# Nanobody replacements against a carrier domain-containing protein

The target is a carrier domain-containing protein from Pseudomonadota: MQHLEAVRNILGDVLNLGERKHTLTASSVLLGNIPELDSMAVVNVITALEEYFDFSVDDDEISAQTFETLGSLALFVEHKLSH

The starting nanobody, numbered sequentially along its chain like the target: EVQLVESGGGLVQPGGSLRLSCAASGRTSRLAVLAWFRQAPGQEREFVAGIIPILSNPLYADSVRGRFTNSRDNSKNTLYLQMNSLRAEDTAVYYCAARLRRRIDEENLRSDYDYWGQGTLVTVSS

The predicted pose of the binder on its target:
Amino acid sequence: MQHLEAVRNILGDVLNLGERKHTLTASSVLLGNIPELDSMAVVNVITALEEYFDFSVDDDEISAQTFETLGSLALFVEHKLSH
Amino acid sequence: EVQLVESGGGLVQPGGSLRLSCAASGRTSRLAVLAWFRQAPGQEREFVAGIIPILSNPLYADSVRGRFTNSRDNSKNTLYLQMNSLRAEDTAVYYCAARLRRRIDEENLRSDYDYWGQGTLVTVSS
């Protein structure tokens, strides 16, 4: 999964997870499992992804499934970058 | 460019109810927060309720929690404020506001908005 490390780091930075970010794997559940990931945090994560990867995300491209796991988020990033 | 148009204001007795609507048009796909503010005469504009559209998560000021309900219709173009158990202190001009996507926190959620409607007057009086 090509962007997993970068996405993990962005999550760790936005959510201020510190060393806890290293416990996240592709199968790790995000929404409902990480208390720091609330509605405002989702906006901030999307903003950070747009800045880091230099793409734009419309709100109809995002769903709860997008933020289900670290893997699903990394896959979303991969799809945005592949055209 | 985003345009916001409020409606539903009027005169109501204490204890009554009103439903405000805010129609949003234009480039709405990048809006991070939709909110209601109010301003009473001689007072500063204050945050009332908001919604973060991407997860449809409502937020409320403490003064209205349990009495007001902020919601959005499935088309994503209309924000509603259901106001119940109205009091004289709720008398104000109510504004719809929208915020573009950028970093948000508790402070800027309550004050830093890019688009504003014209306002709709709510008067609570016997």

Every structure and binding effect described here is computed, not measured.

## Step 1: tyrosine in place of Arg103

The predicted binding call for tyrosine in place of the binder's Arg103 is a gain. In CDR3, the arginine only grazes target Asn44 and Thr47, whereas the tyrosine settles against Asn44. Its flat ring probably offers a steadier surface than a flexible, charged chain. Binder Arg30 loses a hydrogen bond to target Ser56, but the variant becomes the current lead.

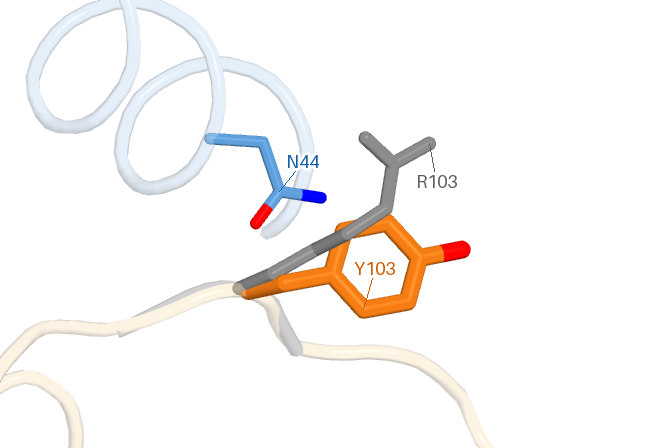
Tyrosine in place of Arg103 beside target Asn44, with the old side chain gray, the new one orange and target residues blue. The close-ups each come from a single predicted structure, whose polar contacts are dashed; a bond that most other predictions lack is treated as absent in the text.

## Step 2: glutamate in place of Ile104, arginine in place of Glu106

With glutamate at 104 and arginine at 106 in the binder's CDR3, predicted binding is far below the current lead's. Ile104 normally rests on target Met40 and Val43, with a backbone hydrogen bond to Asn44, and Glu106 also lies against Met40. The variant yields no reliable binding pose. Putting charge on a hydrophobic patch is a plausible cause, but the replacements cannot be judged separately here.

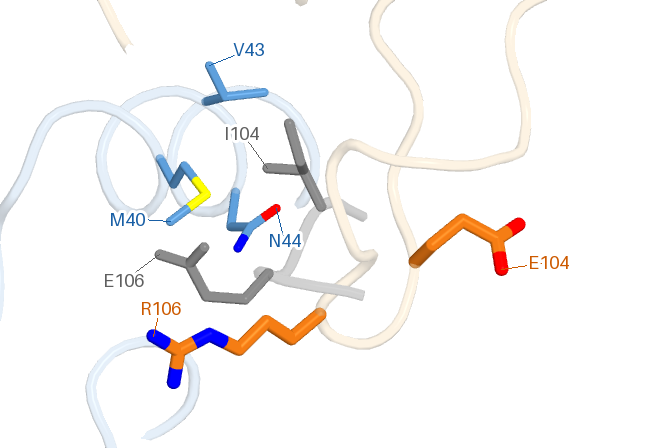
Glutamate at 104 and arginine at 106, laid onto the earlier pose near target Met40, Val43 and Asn44.

## Step 3: phenylalanine in place of Leu109

Phenylalanine in place of the binder's Leu109 appears inconsequential for predicted binding. The ring makes fuller contact with target Met40 than the CDR3 leucine does, while binder Ser29 loses a hydrogen bond to target Asp58. The effects may offset each other, and the current lead keeps leucine.

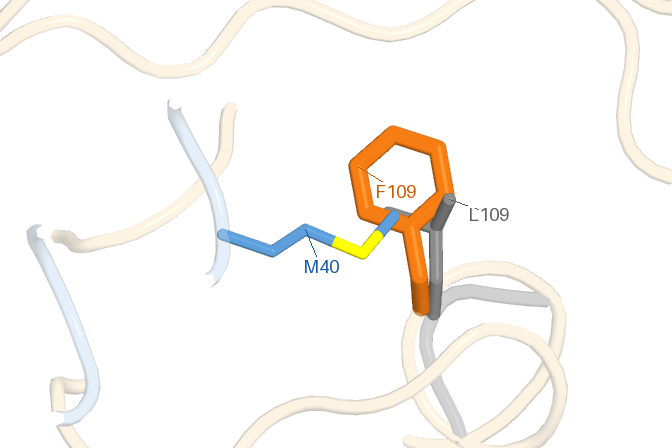
Phenylalanine in place of Leu109 beside target Met40.

## Step 4: glutamate in place of Arg101

Glutamate in place of the binder's Arg101 is predicted to reduce affinity sharply. This CDR3 arginine lies against target Ile46, forms salt bridges with Glu50 and Asp59, and hydrogen bonds to the backbone of Val57. With glutamate, the complex cannot be modelled with confidence, probably because a negative charge now faces acidic partners. Arginine stays.

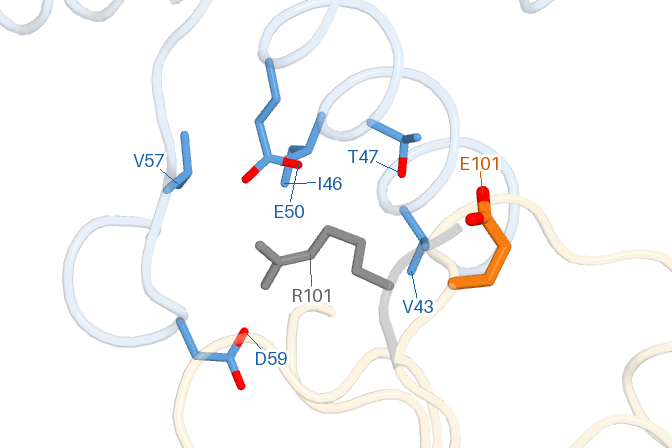
Glutamate in place of Arg101, laid onto the earlier pose near target Ile46, Glu50, Val57 and Asp59.

## Step 5: threonine in place of Ser29, lysine in place of Arg101

The computed call for threonine at binder position 29 with lysine at 101 is a loss. In CDR1, threonine keeps the serine's packing against target Asp58 and its backbone bond with Asp59, but drops the hydrogen bond to Asp58. Lysine holds none of the arginine's contacts steadily. This suggests that positive charge cannot substitute for the broad guanidinium group, although either replacement may contribute to the loss. Neither is kept.

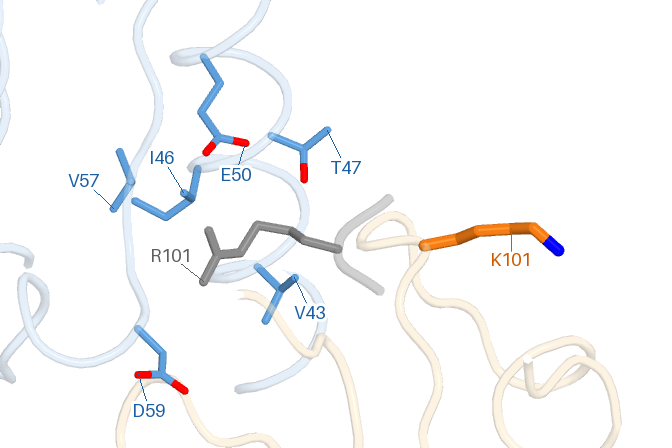
Lysine in place of Arg101 near target Ile46, Glu50, Val57 and Asp59.

## Step 6: phenylalanine in place of Leu55

With phenylalanine in place of the binder's Leu55, predicted binding is about level with the current lead. The CDR2 leucine contacts target Val42, and the larger ring also reaches Leu31, Ser63 and Ala64. Binder Arg101 additionally meets target Thr47. The contacts do not explain why this wider coverage brings no benefit, and leucine remains.

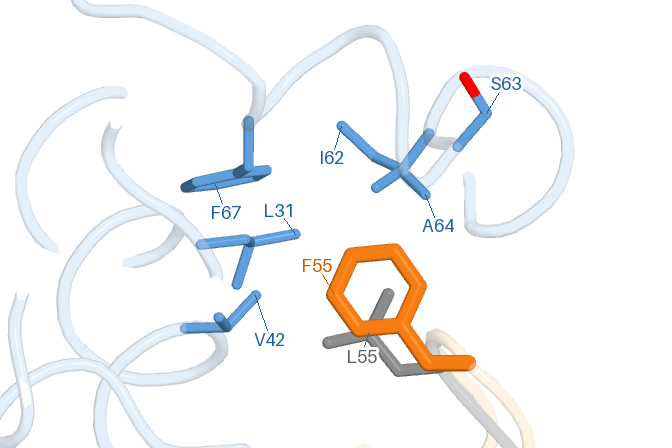
Phenylalanine in place of Leu55 among target Leu31, Val42, Ser63 and Ala64.

## Step 7: serine in place of Arg101

Serine in place of the binder's Arg101 appears highly detrimental to predicted binding. No dependable pose emerges, and the variant is dropped. Serine is short and neutral, so losing the arginine's reach to target Glu50, Val57 and Asp59 seems damaging even without charge repulsion.

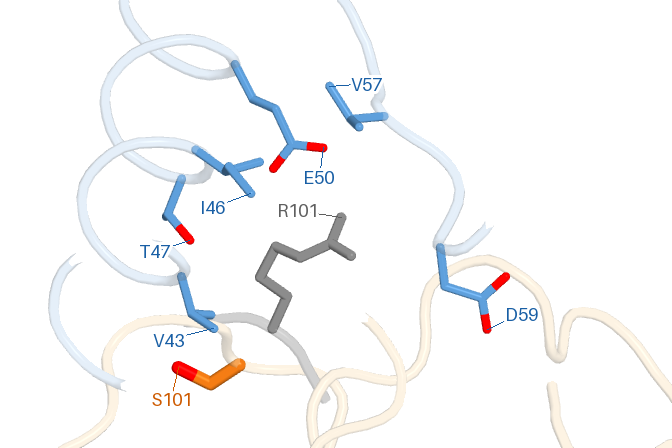
Serine in place of Arg101 near target Ile46, Glu50, Val57 and Asp59.

## Step 8: valine in place of Glu106

Valine in place of the binder's Glu106 is expected to lower affinity greatly. The glutamate lies against target Met40, which might seem to suit a hydrophobic residue, yet the valine variant has no trustworthy pose. That contact alone does not explain the result, and glutamate may instead help shape CDR3. It is retained.

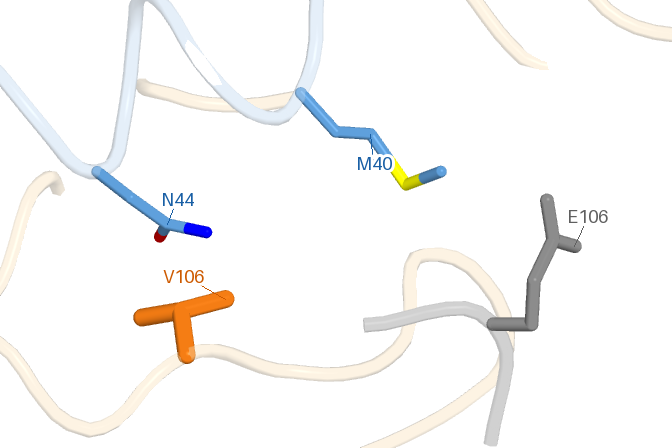
Valine in place of Glu106, laid onto the earlier pose near target Met40 and Asn44.

## Step 9: aspartate in place of Arg30

The modelled binding call for aspartate in place of the binder's Arg30 is a loss. The CDR1 arginine forms a salt bridge with target Glu50, while aspartate finds no lasting partner, as seems reasonable on an acidic surface. Target Asp59 also trades its salt bridge with binder Arg101 for one with framework Arg72. The current lead stands.

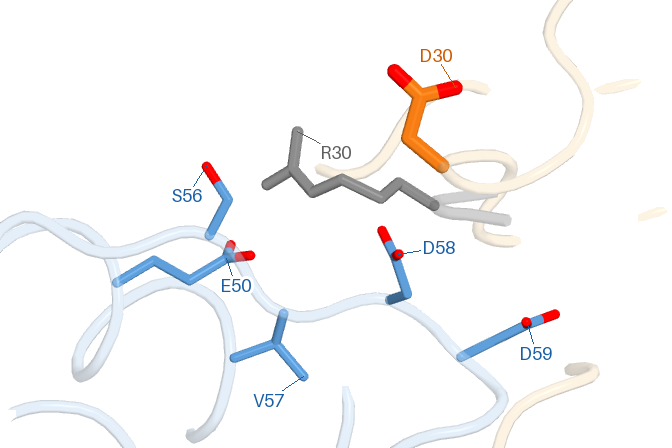
Aspartate in place of Arg30 near target Glu50, Ser56, Asp58 and Asp59.

## Step 10: aspartate in place of Arg101

With aspartate in place of the binder's Arg101, computed binding is far down against the current lead. Like glutamate, it leaves the pose unresolved and is discarded. A short acidic side chain presumably both forfeits the arginine's bonds and repels target Glu50 and Asp59.

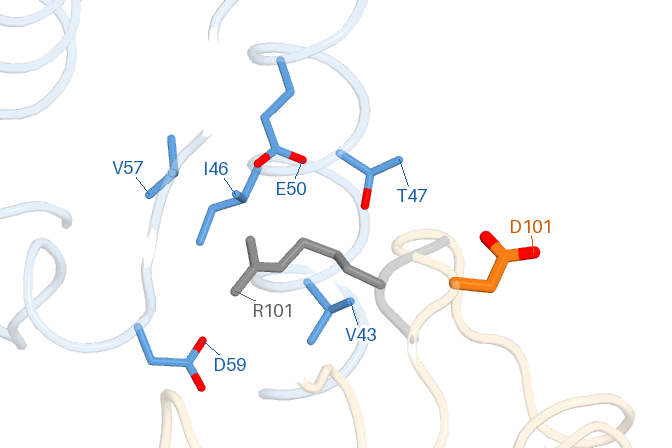
Aspartate in place of Arg101, laid onto the earlier pose near target Ile46, Glu50, Val57 and Asp59.

## Step 11: tyrosine in place of Arg102

Tyrosine in place of the binder's Arg102 appears very harmful to predicted binding. The arginine only brushes target Val43, Asn44 and Thr47, yet the variant cannot be placed reliably. Such light contacts do not account for the loss, which may involve CDR3 shape or overall charge. Arginine is kept.

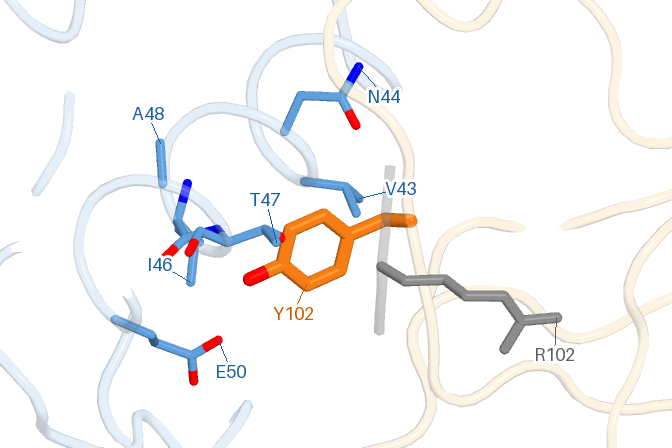
Tyrosine in place of Arg102, laid onto the earlier pose near target Val43, Asn44 and Thr47.

## Step 12: histidine in place of Arg101

Histidine in place of the binder's Arg101 is an affinity-reducing change in the model. Shorter and mostly uncharged, it skims target Ile46, Thr47, Glu50 and Val57 without the arginine's salt bridges or hydrogen bond. Binder Tyr103 gains packing against target Thr47 and a hydrogen bond to Glu51, apparently too little to compensate. The variant is set aside.

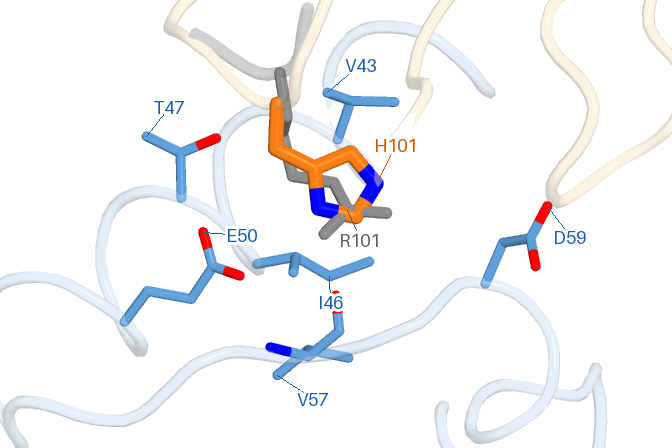
Histidine in place of Arg101 near target Ile46, Thr47, Glu50 and Val57.

## Step 13: serine in place of Arg101, phenylalanine in place of Leu109

The predicted call for serine at binder position 101 with phenylalanine at 109 is a large loss. No credible pose forms, and neither is adopted. Alone, the serine has the same effect and the phenylalanine is about neutral, so the missing arginine is the likely cause. A ring near target Met40 does not rescue it.

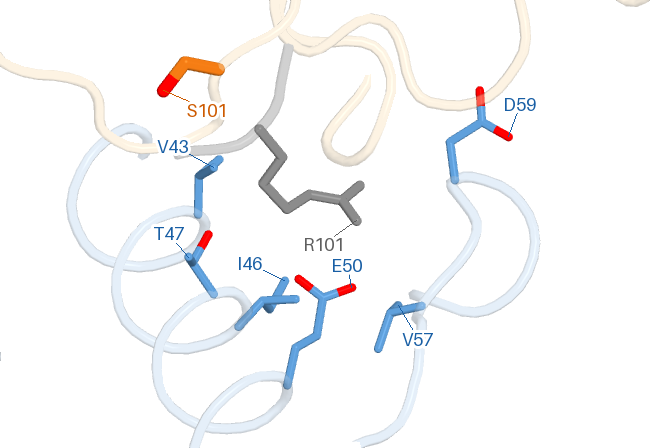
Serine in place of Arg101 near target Ile46, Glu50, Val57 and Asp59.

## Step 14: leucine in place of Ile52

With leucine in place of the binder's Ile52, predicted binding is up against the current lead. This CDR2 residue keeps its contacts with target Ser39 and Met40 and now reaches Val43. Binder Pro53 and Ile54 also meet target Asp59, and binder Leu55 meets target Ile62. Leucine branches farther from the backbone, which may let the whole loop sit more snugly. This variant becomes the current lead.

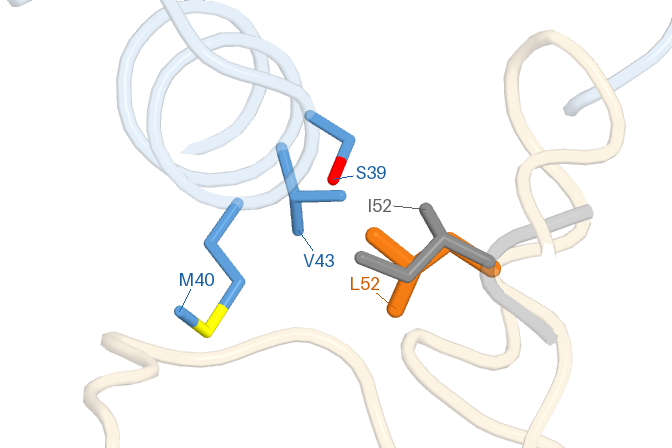
Leucine in place of Ile52 beside target Ser39, Met40 and Val43.

## Step 15: phenylalanine in place of Pro53, alanine in place of Leu55

Phenylalanine at 53 with alanine at 55 in the binder's CDR2 appears strongly detrimental to modelled binding. The ring lies against target Asp59 as proline does, but alanine gives up the leucine's contacts with Val42, Ile62 and Ser63 and touches Ser39 instead.

Binder Ser29 loses its hydrogen bonds to target Asp58 and Asp59. Meanwhile, binder Arg30 and Asn57 gain hydrogen bonds to target Ser56 and Ser39 respectively, and binder Arg101 meets target Thr47. Lost hydrophobic packing at 55 is a plausible cause, though neither replacement is tested alone. Both are dropped.

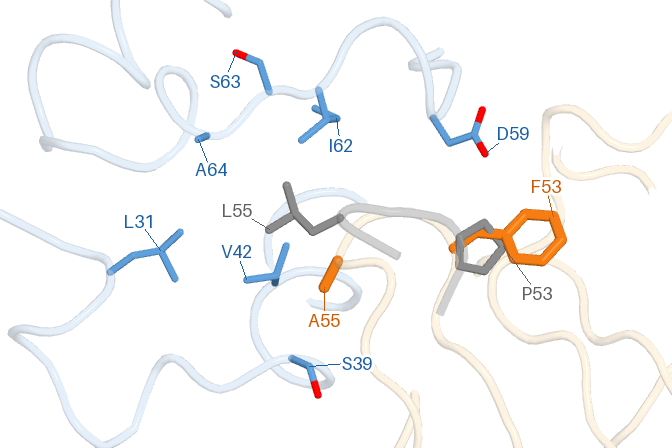
Phenylalanine at 53 and alanine at 55 near target Ser39, Val42, Asp59, Ile62 and Ser63.

## Step 16: leucine in place of Pro53, valine in place of Leu109

Leucine at binder position 53 with valine at 109 is predicted to enhance affinity. Leucine preserves the proline's contact with target Asp59. Valine packs against target Met40, which Leu109 only grazes, and binder Leu59 joins it there. Binder Ser29 loses its contacts with target Asp58 and Asp59, so these seem dispensable. Closer packing around Met40 or a freer CDR2 backbone could explain the gain, but the credit cannot be divided. Both replacements enter the current lead.

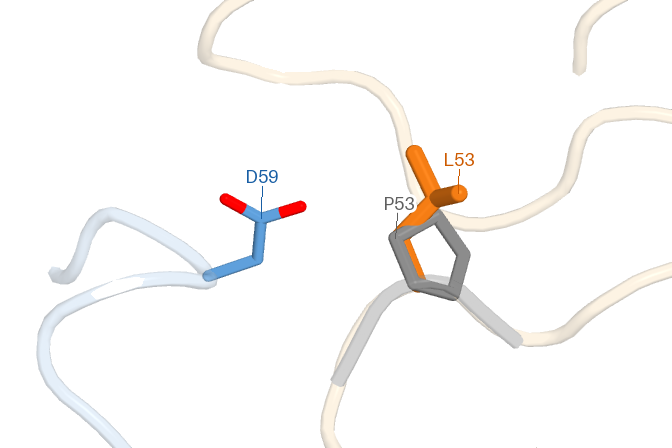
Leucine in place of Pro53 beside target Asp59.

## Step 17: alanine in place of Val33, leucine in place of Tyr103

The computed binding call for alanine at binder position 33 with leucine at 103 is a large loss. Neither valine nor alanine at 33, in CDR1, contacts the target consistently, and leucine rests on target Asn44 as tyrosine does. The contacts leave the loss unexplained, and it could stem from weaker loop support, the missing ring or both. Neither replacement is kept.

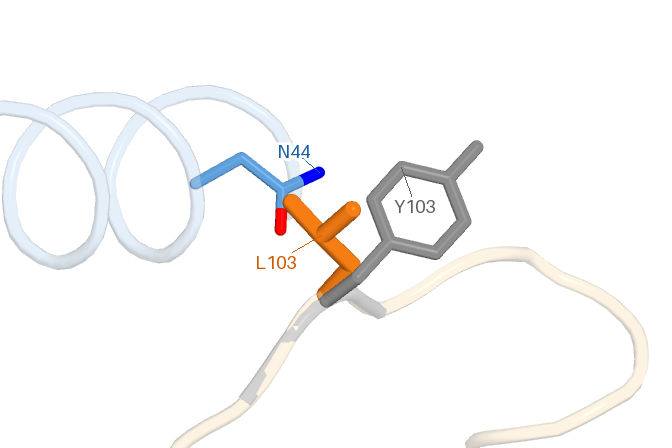
Leucine in place of Tyr103 beside target Asn44.

## The final design

The best design comes from step 16 and carries Leu52, Leu53, Tyr103 and Val109. Its interface is modelled with confidence, and its predicted binding is far better than the starting nanobody's.

Final sequence: EVQLVESGGGLVQPGGSLRLSCAASGRTSRLAVLAWFRQAPGQEREFVAGILLILSNPLYADSVRGRFTNSRDNSKNTLYLQMNSLRAEDTAVYYCAARLRRYIDEENVRSDYDYWGQGTLVTVSS

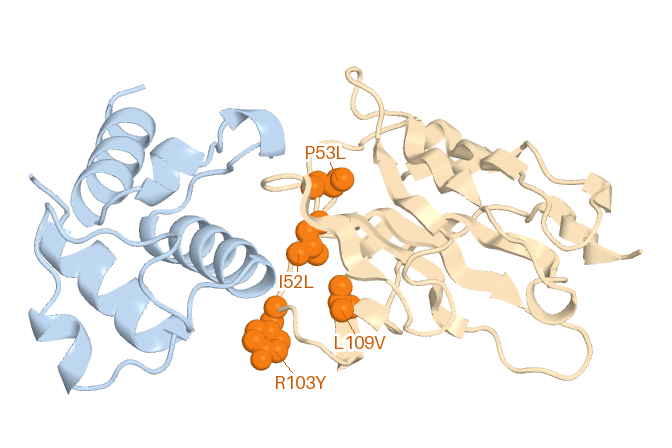
The final complex, with the target pale blue, the binder pale orange and side chains that differ from the start as orange spheres.

## What the target wants from a binder

The predictions favor aliphatic side chains over the target's hydrophobic surface. Binder Leu52, Leu59, Ile104 and Val109 gather around target Met40, with Ile104 also covering Val43. Binder Ile54 and Leu55 cover target Val42, Ile46 and Ile62. Position 55 tolerates phenylalanine, while shrinking it looks risky. At binder position 103, tyrosine is favored against target Asn44.

On the acidic side, the predictions favor arginine. Binder Arg101 pairs with target Glu50 and bonds to the backbone of Val57, and every variant lacking it fares worse. Binder Arg30 also pairs with Glu50, and framework Arg72 with target Asp59.

The models argue against acidic residues at binder positions 30 and 101, and for keeping Arg102 and Glu106 despite their modest contacts. Extra bulk is not enough either: phenylalanine at 55 or 109 adds contact without improving predicted binding.